The target is a DUF192 domain-containing protein from Alteromonadaceae.

Target sequence: MLRLLSLVFLVWVTTACTSVQADVVFGKARVKIGTLPDIFRVEFAHNDQQRAQGLMYRDELCPNCGMLFDFAESRIVAMWMKNTRVALDVAYFSEAGIISDIKTMAPYSLQPHPSSTEVRYALEMPAGWFAKNAVTVGQNIKIISAQKVKFR

Starting minibinder sequence: DEDEEEAEEAIERVREAAKDPNSEGVETILEILIRNAKSKRVLREAAIIMLEAIKKNPDPEELMELIHDELEEFQKENGEDAESLIAFFFHQ

In silico complex, binder last:
Amino acid sequence: MLRLLSLVFLVWVTTACTSVQADVVFGKARVKIGTLPDIFRVEFAHNDQQRAQGLMYRDELCPNCGMLFDFAESRIVAMWMKNTRVALDVAYFSEAGIISDIKTMAPYSLQPHPSSTEVRYALEMPAGWFAKNAVTVGQNIKIISAQKVKFR
Amino acid sequence: DEDEEEAEEAIERVREAAKDPNSEGVETILEILIRNAKSKRVLREAAIIMLEAIKKNPDPEELMELIHDELEEFQKENGEDAESLIAFFFHQ
């Protein structure tokens, strides 16, 4: 009787709850970049799960599409291109909006692409986008609006 | 910061462990960062040291995989205390 209860208890205790990760849903942001007259609509990564996934697994990205990352506080950050099929450039910028770095990131690269200083934000755009639009270090990115995902 | 000497000692230990980064060295660095998670100076200097070590490594991608694996194990053992370290190394 005691041994039978122990076997039943062991089976029940060893059942681990495995979480299945749901699809990541990103927020939306509107940004003004440099001296360009346009307001750009980008996806917005504002929590750990969103920042970890980023633009992974995308087969393509529209010419003016991208992703704004909010790191919640200023710090040294590094992007990598694990599982990232599209080529990207990244602009790192401060809470005041000043671009400190623009870096090119090849698809699938596991190398870190670090900021040179503490930054609050990163903006990823298609490779070559910043150069094509004459956006350079020292210019400003202004976040016009940033809409977080409530619940998913 | 309460103790400048304590921060300098932590940074020096990170620098020493980063000279030849292997599984034990990476684990040591993560433990130092966790214990000093409130020190912006320690976190900033350690980040610079780690990134330079990765850049200089003969196989930076293999080292990044090692760091990723150690962070996953570290998170299993330390829970949410490792969250800021994961956010440092695993952005996309």

All structures and binding effects described here are computed predictions, not measurements.

## Design 1: F90→N

With F90→N in place, predicted binding falls. F90, in the binder's C-terminal tail, rests against target W80, whereas the variant cannot be placed reliably on the target. A small, polar amide is probably a poor substitute for a phenyl ring beside tryptophan. The starting design remains the parent sequence.

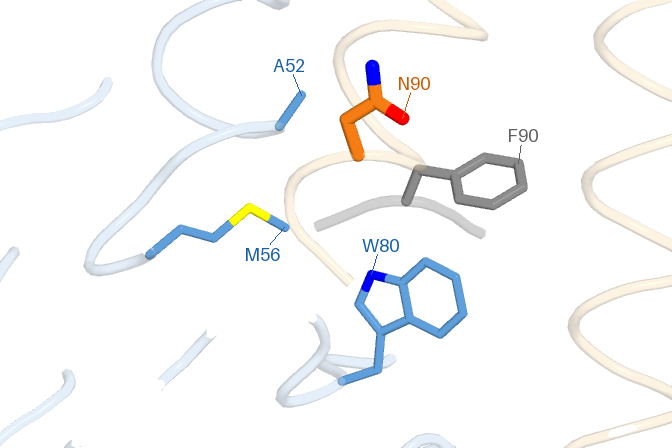
F90→N overlaid on the earlier pose, with the old side chain gray, the new one orange, and target A52, M56 and W80 blue. Dashes in these pictures mark polar contacts in a single prediction; the text counts only contacts that most of the models share.

## Design 2: L51→F/E65→Q/H91→D

The binder with L51→F/E65→Q/H91→D is a weaker predicted hit than the parent sequence. In the parent, L51 in helix 3 touches target P112 and P114, E65 in helix 4 meets target L110, and H91 in the tail lies against target R51, F71 and M79. No dependable pose emerges for the variant. Burying aspartate near nonpolar side chains may be costly, but no replacement can be singled out, and none is kept.

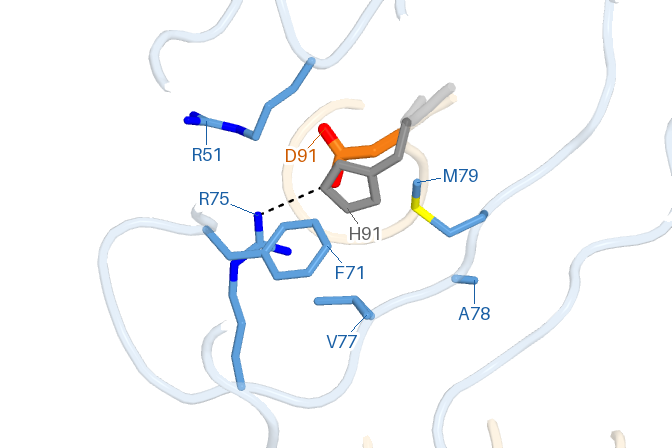
H91→D beside target R51, F71 and M79.

## Design 3: F88→Y

With F88→Y in place, binding to the target is predicted to be stronger than for the parent sequence. F88, in helix 5, leans on target I76; tyrosine instead lies along target R75 and forms a backbone hydrogen bond with it.

Binder F89 gains a main-chain hydrogen bond with target A78, and binder I48 and F90 reach target I76 and A78, respectively. Some helical contacts with target W80 and P112 disappear. The benefit may come from better seating of the tail, and Y88 is carried forward.

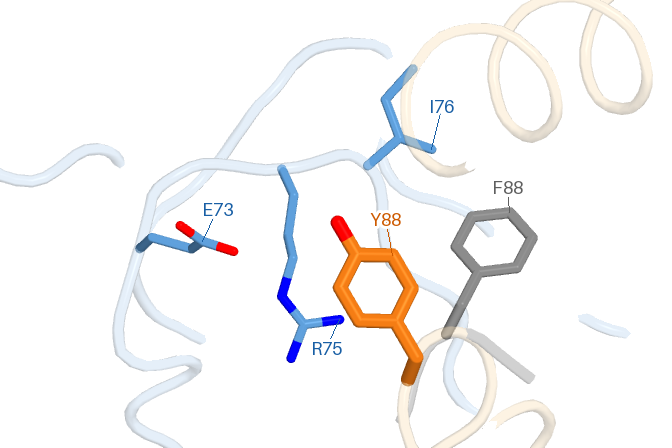
F88→Y beside target E73, R75 and I76.

## Design 4: F90→L

With F90→L in place, modelled binding falls sharply. The binder's F90 now touches target A78, W80 and P112, while the leucine variant has no trustworthy pose. Leucine is hydrophobic but branched, which suggests that this site needs a flat ring as well as a nonpolar surface. F90 stays.

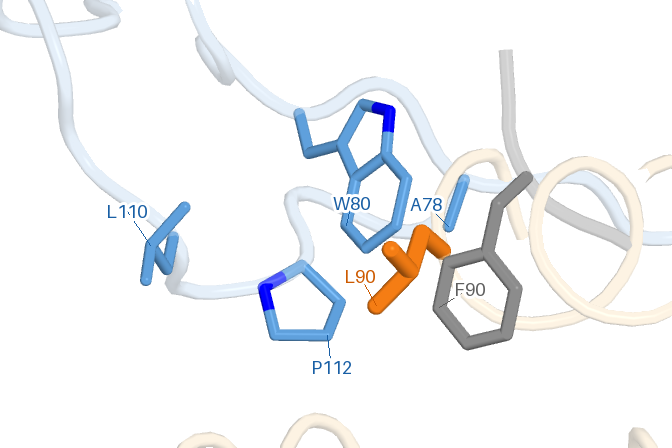
F90→L overlaid on the earlier pose, with target A78, W80, L110 and P112.

## Design 5: F90→M

The binder with F90→M is a far weaker predicted hit than the parent sequence. Its placement is uncertain, so new contacts cannot be assigned. Methionine is close to phenylalanine in size, but its flexible chain probably cannot reproduce the ring's fit against target W80. The replacement is dropped.

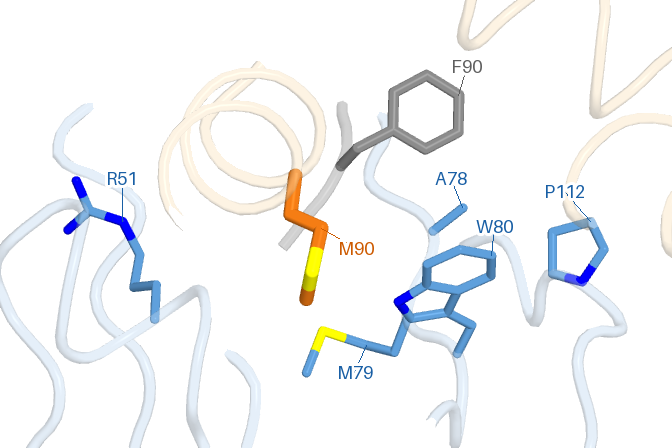
F90→M near target A78, W80 and P112.

## Design 6: H91→R

With H91→R in place, computed binding is much weaker than for the parent sequence. Binder H91 sits among target R51, F71, V77 and M79, its backbone hydrogen-bonded to target A78 and W80. The variant finds no convincing pose. Arginine may be too long for this pocket, and its charge may repel target R51. The parent is unchanged.

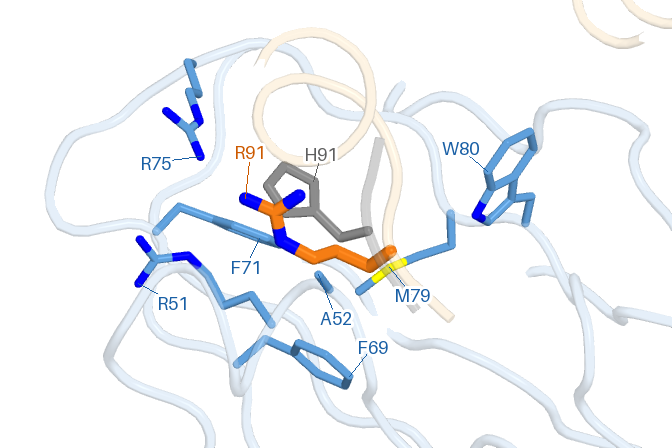
H91→R among target R51, F69, F71 and M79.

## Design 7: K40→Y

With K40→Y in place, predicted binding rises. K40, in helix 3, forms a salt bridge with target E73, whereas tyrosine makes no lasting target contact.

The binder shifts, bringing its N22 into a hydrogen bond with target Q111 and its T28 against target P112 and P114. Other contacts are lost, including the salt bridge from binder R44 to target E118. This exchange does not clearly explain the gain. Y40 joins the parent sequence.

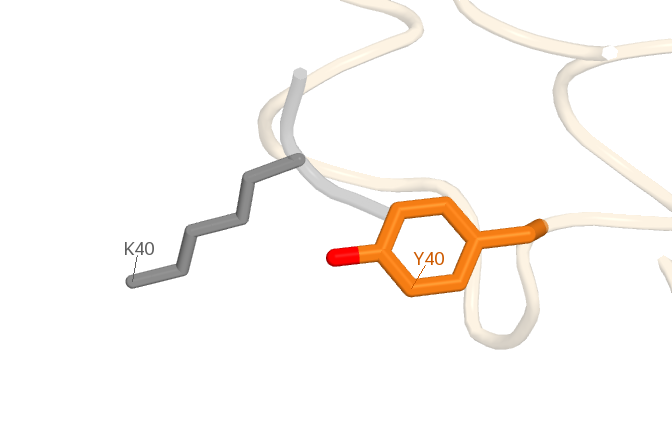
K40→Y with the old binder overlaid on the new pose and no target residue close enough to draw.

## Design 8: A47→Y/H68→Y/H91→I

The binder with A47→Y/H68→Y/H91→I is a far stronger predicted hit than the parent sequence. In helix 3, where A47 makes no steady contact, Y47 reaches target I76 and hydrogen-bonds to the backbone of target A78. In helix 4, Y68 keeps histidine's contact with target W80 and adds target K82.

In the tail, I91 retains target R51, F71 and M79 as neighbours and adds target F69, plausibly because isoleucine suits this largely nonpolar pocket. Its backbone bond to target W80 persists, though the one to A78 goes.

The pose shifts again, removing the contacts just gained by binder N22 and T28, restoring the R44 salt bridge, and returning binder L51 and I54 to target P112. All three replacements are carried forward, with their separate contributions unknown.

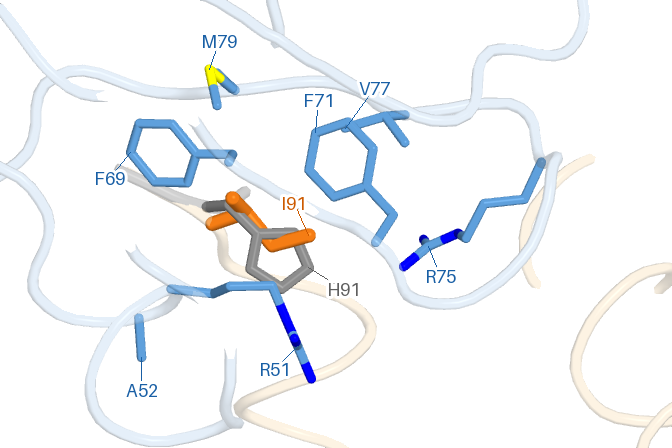
H91→I among target R51, F69, F71 and M79.

## Design 9: L51→A

With L51→A in place, binding is expected to be much weaker than for the parent sequence. Binder L51 spans target A78 and P112, and alanine holds neither. Binder E61 also loses its hydrogen bond to the backbone of target L110. Leucine's bulk appears to help seat the helices, and it is retained.

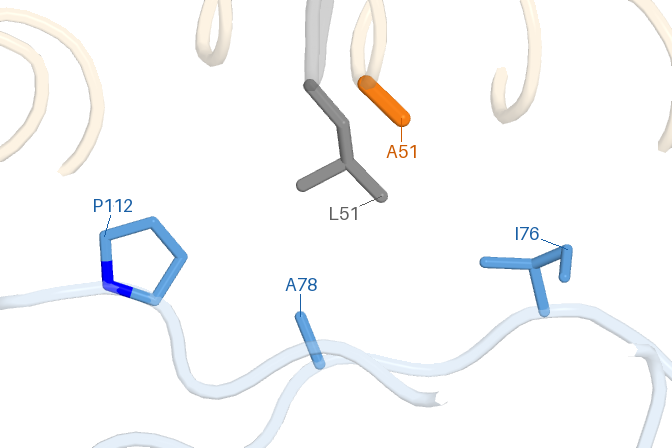
L51→A near target I76, A78 and P112.

## Design 10: F90→G

With F90→G in place, computed binding drops steeply. The ring's contact with target W80 vanishes, and glycine only grazes target A52. Binder Q92 gains a backbone bond with target W80, but binder I91 loses target R51 and F69, and binder E61 loses its bond to target L110. Glycine may loosen the whole tail, so F90 remains.

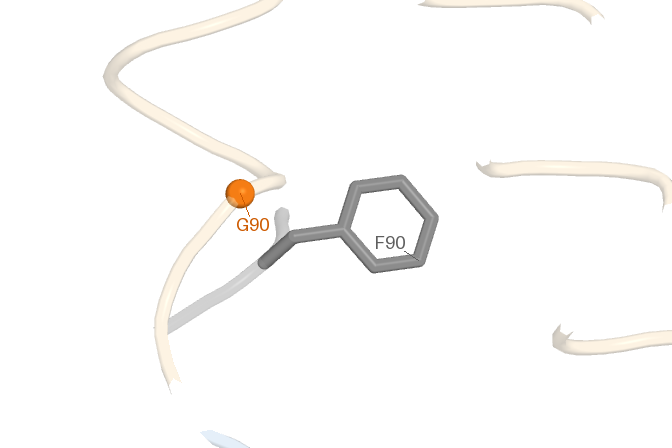
F90→G with the old binder overlaid on the new pose and no target residue within drawing range.

## Design 11: L51→M/Y88→H/F90→M

The binder with L51→M/Y88→H/F90→M is predicted to be a much weaker hit than the parent sequence. The original side chains contact target A78, P112, R75 and W80; the variant's pose is too uncertain for comparison. F90→M, already unfavorable alone, may account for the loss, though the other replacements could contribute. All are discarded.

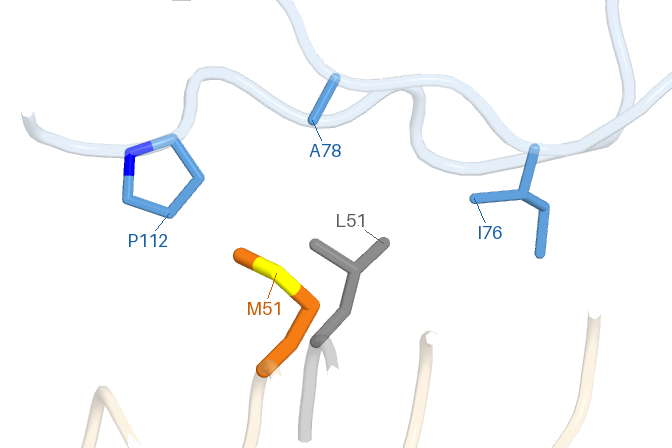
L51→M near target I76, A78 and P112.

## Design 12: Y88→E/F90→M/Q92→N

With Y88→E/F90→M/Q92→N in place, modelled binding is far weaker than for the parent sequence. E88 trades tyrosine's contacts with target R75 for a salt bridge. At the binder's tip, N92 hydrogen-bonds to target W80 and the K82 backbone, but lacks glutamine's contact with target T84. M90 merely brushes target W80 and nearby residues.

The new polar bonds, which compete with water, apparently cannot repay the lost packing. The parent sequence stands.

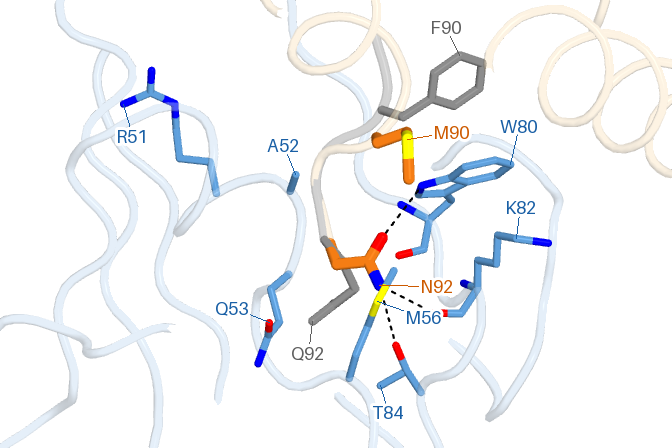
Q92→N and F90→M near target R51, M56, W80, K82 and T84.

## Design 13: E2→L

With E2→L in place, predicted binding stays about level. Neither side chain at this helix 1 position engages the target steadily, which fits the lack of effect. E2 is kept.

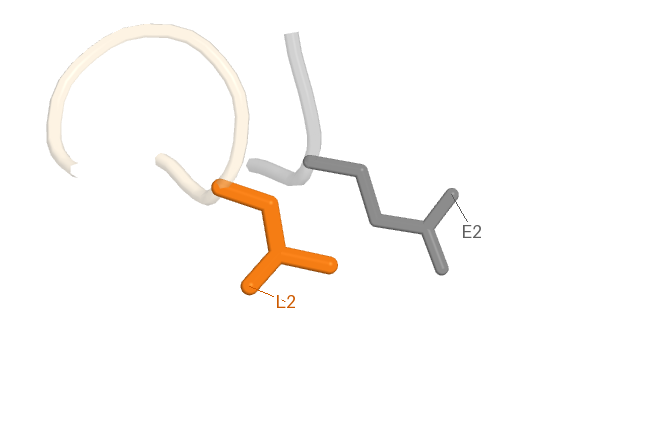
E2→L, with no target residue near enough to show.

## Design 14: R44→Y/E65→L/E83→G

The binder with R44→Y/E65→L/E83→G is a predicted hit comparable to the parent sequence. In helix 3, Y44 exchanges the salt bridge with target E118 for a hydrogen bond, lies against target R75 and I76, and bonds to the I76 backbone. Binder Y47, however, loses target I76.

L65 touches target L110 as glutamate does, and G83 gives up only a glancing contact with target Q49. Gains and losses may cancel, and the replacements are not adopted.

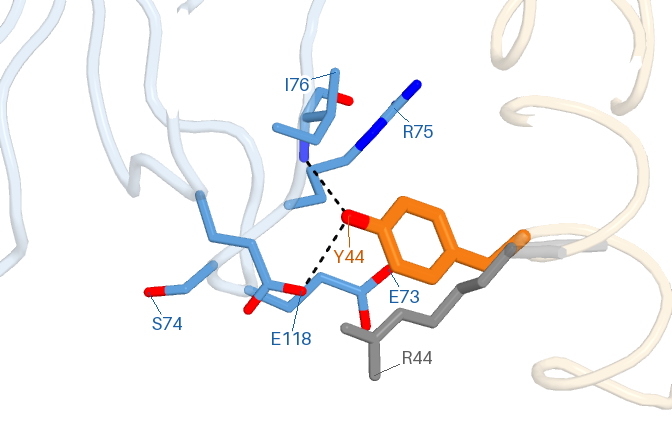
R44→Y beside target R75, I76 and E118.

## Design 15: M64→Q

With M64→Q in place, binding is predicted to be weaker than for the parent sequence. M64, in helix 4, bridges target W80 and P112, while glutamine keeps only W80. Binder Q92 also exchanges target T84 for Q53. A polar amide probably suits the space between two rings less well than methionine, which stays.

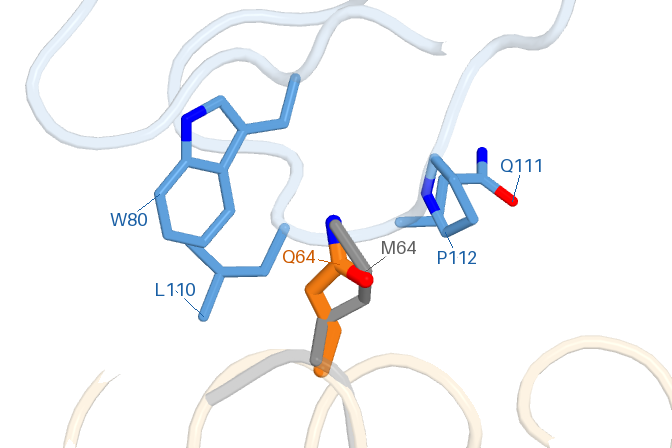
M64→Q near target W80, L110, Q111 and P112.

## Design 16: A87→I/F90→I/Q92→T

With A87→I/F90→I/Q92→T in place, modelled binding falls heavily. I87, in helix 5, loses alanine's contact with target D48. I90 leaves phenylalanine's site against target W80 for the pocket that binder I91 fills in the parent. T92 reaches target F69, M79 and E124, with new hydrogen bonds.

The pose shifts, and binder R44 and Y47 lose their target partners. The tail seems to slip out of register at the expense of helix 3. None of these replacements is kept.

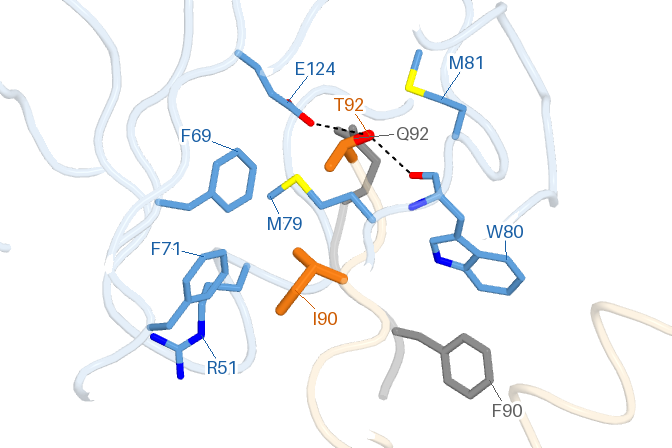
Q92→T and F90→I among target R51, F69, F71, M79, W80 and E124.

## Design 17: E61→D

The binder with E61→D is a far weaker predicted hit than the parent sequence. E61, in helix 4, touches target L110 and Q111 and hydrogen-bonds to the L110 backbone. Aspartate still touches target L110 but bonds to Q111 instead, and binder Y68 loses target K82. The charge is unchanged, so shorter reach is the likely cause. E61 is retained.

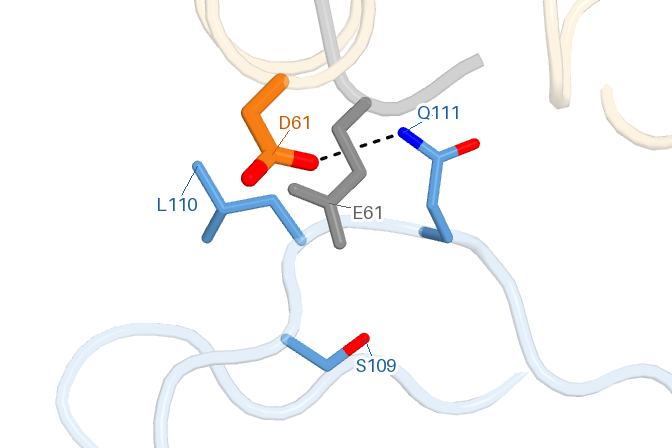
E61→D beside target S109, L110 and Q111.

## What the target wants

Design 8 is the best overall, carrying K40→Y/A47→Y/H68→Y/F88→Y/H91→I. It has a confidently modelled interface and far stronger predicted binding than the starting design.

Final sequence: DEDEEEAEEAIERVREAAKDPNSEGVETILEILIRNAKSYRVLREAYIIMLEAIKKNPDPEELMELIYDELEEFQKENGEDAESLIAYFFIQ

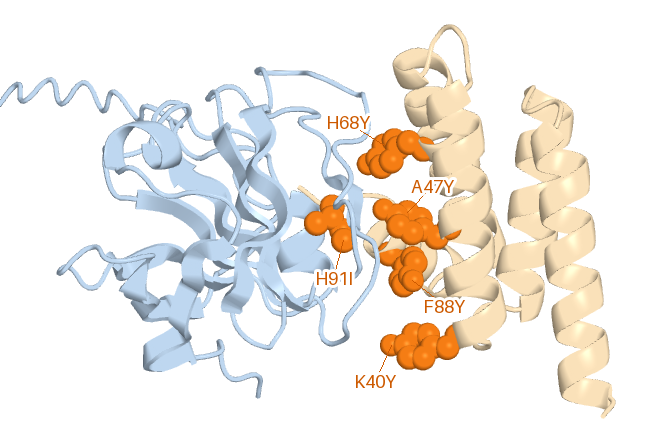
The final complex, with the target pale blue, the binder pale orange and side chains that differ from the start as orange spheres.

The predictions favor a binder tail with phenylalanine at 90 against target W80 and isoleucine at 91 in the pocket of target R51, F69, F71 and M79. Backbone hydrogen bonds from binder I91 and Q92 secure this tail, and tyrosine at 88 lies along target R75.

On the binder's helices, they favor nonpolar bulk at L51 and M64 around target P112, and glutamate at 61 to reach the target L110 backbone. Tyrosines at 47 and 68 extend the interface, although their benefit is seen only together with I91. Tyrosine at 40 helps without a steady contact of its own.

The predictions argue against replacing the ring at binder position 90, even with the other hydrophobic residues tried, and against a charged side chain at 91, a shorter one at 51 or 61, or a polar amide at 64.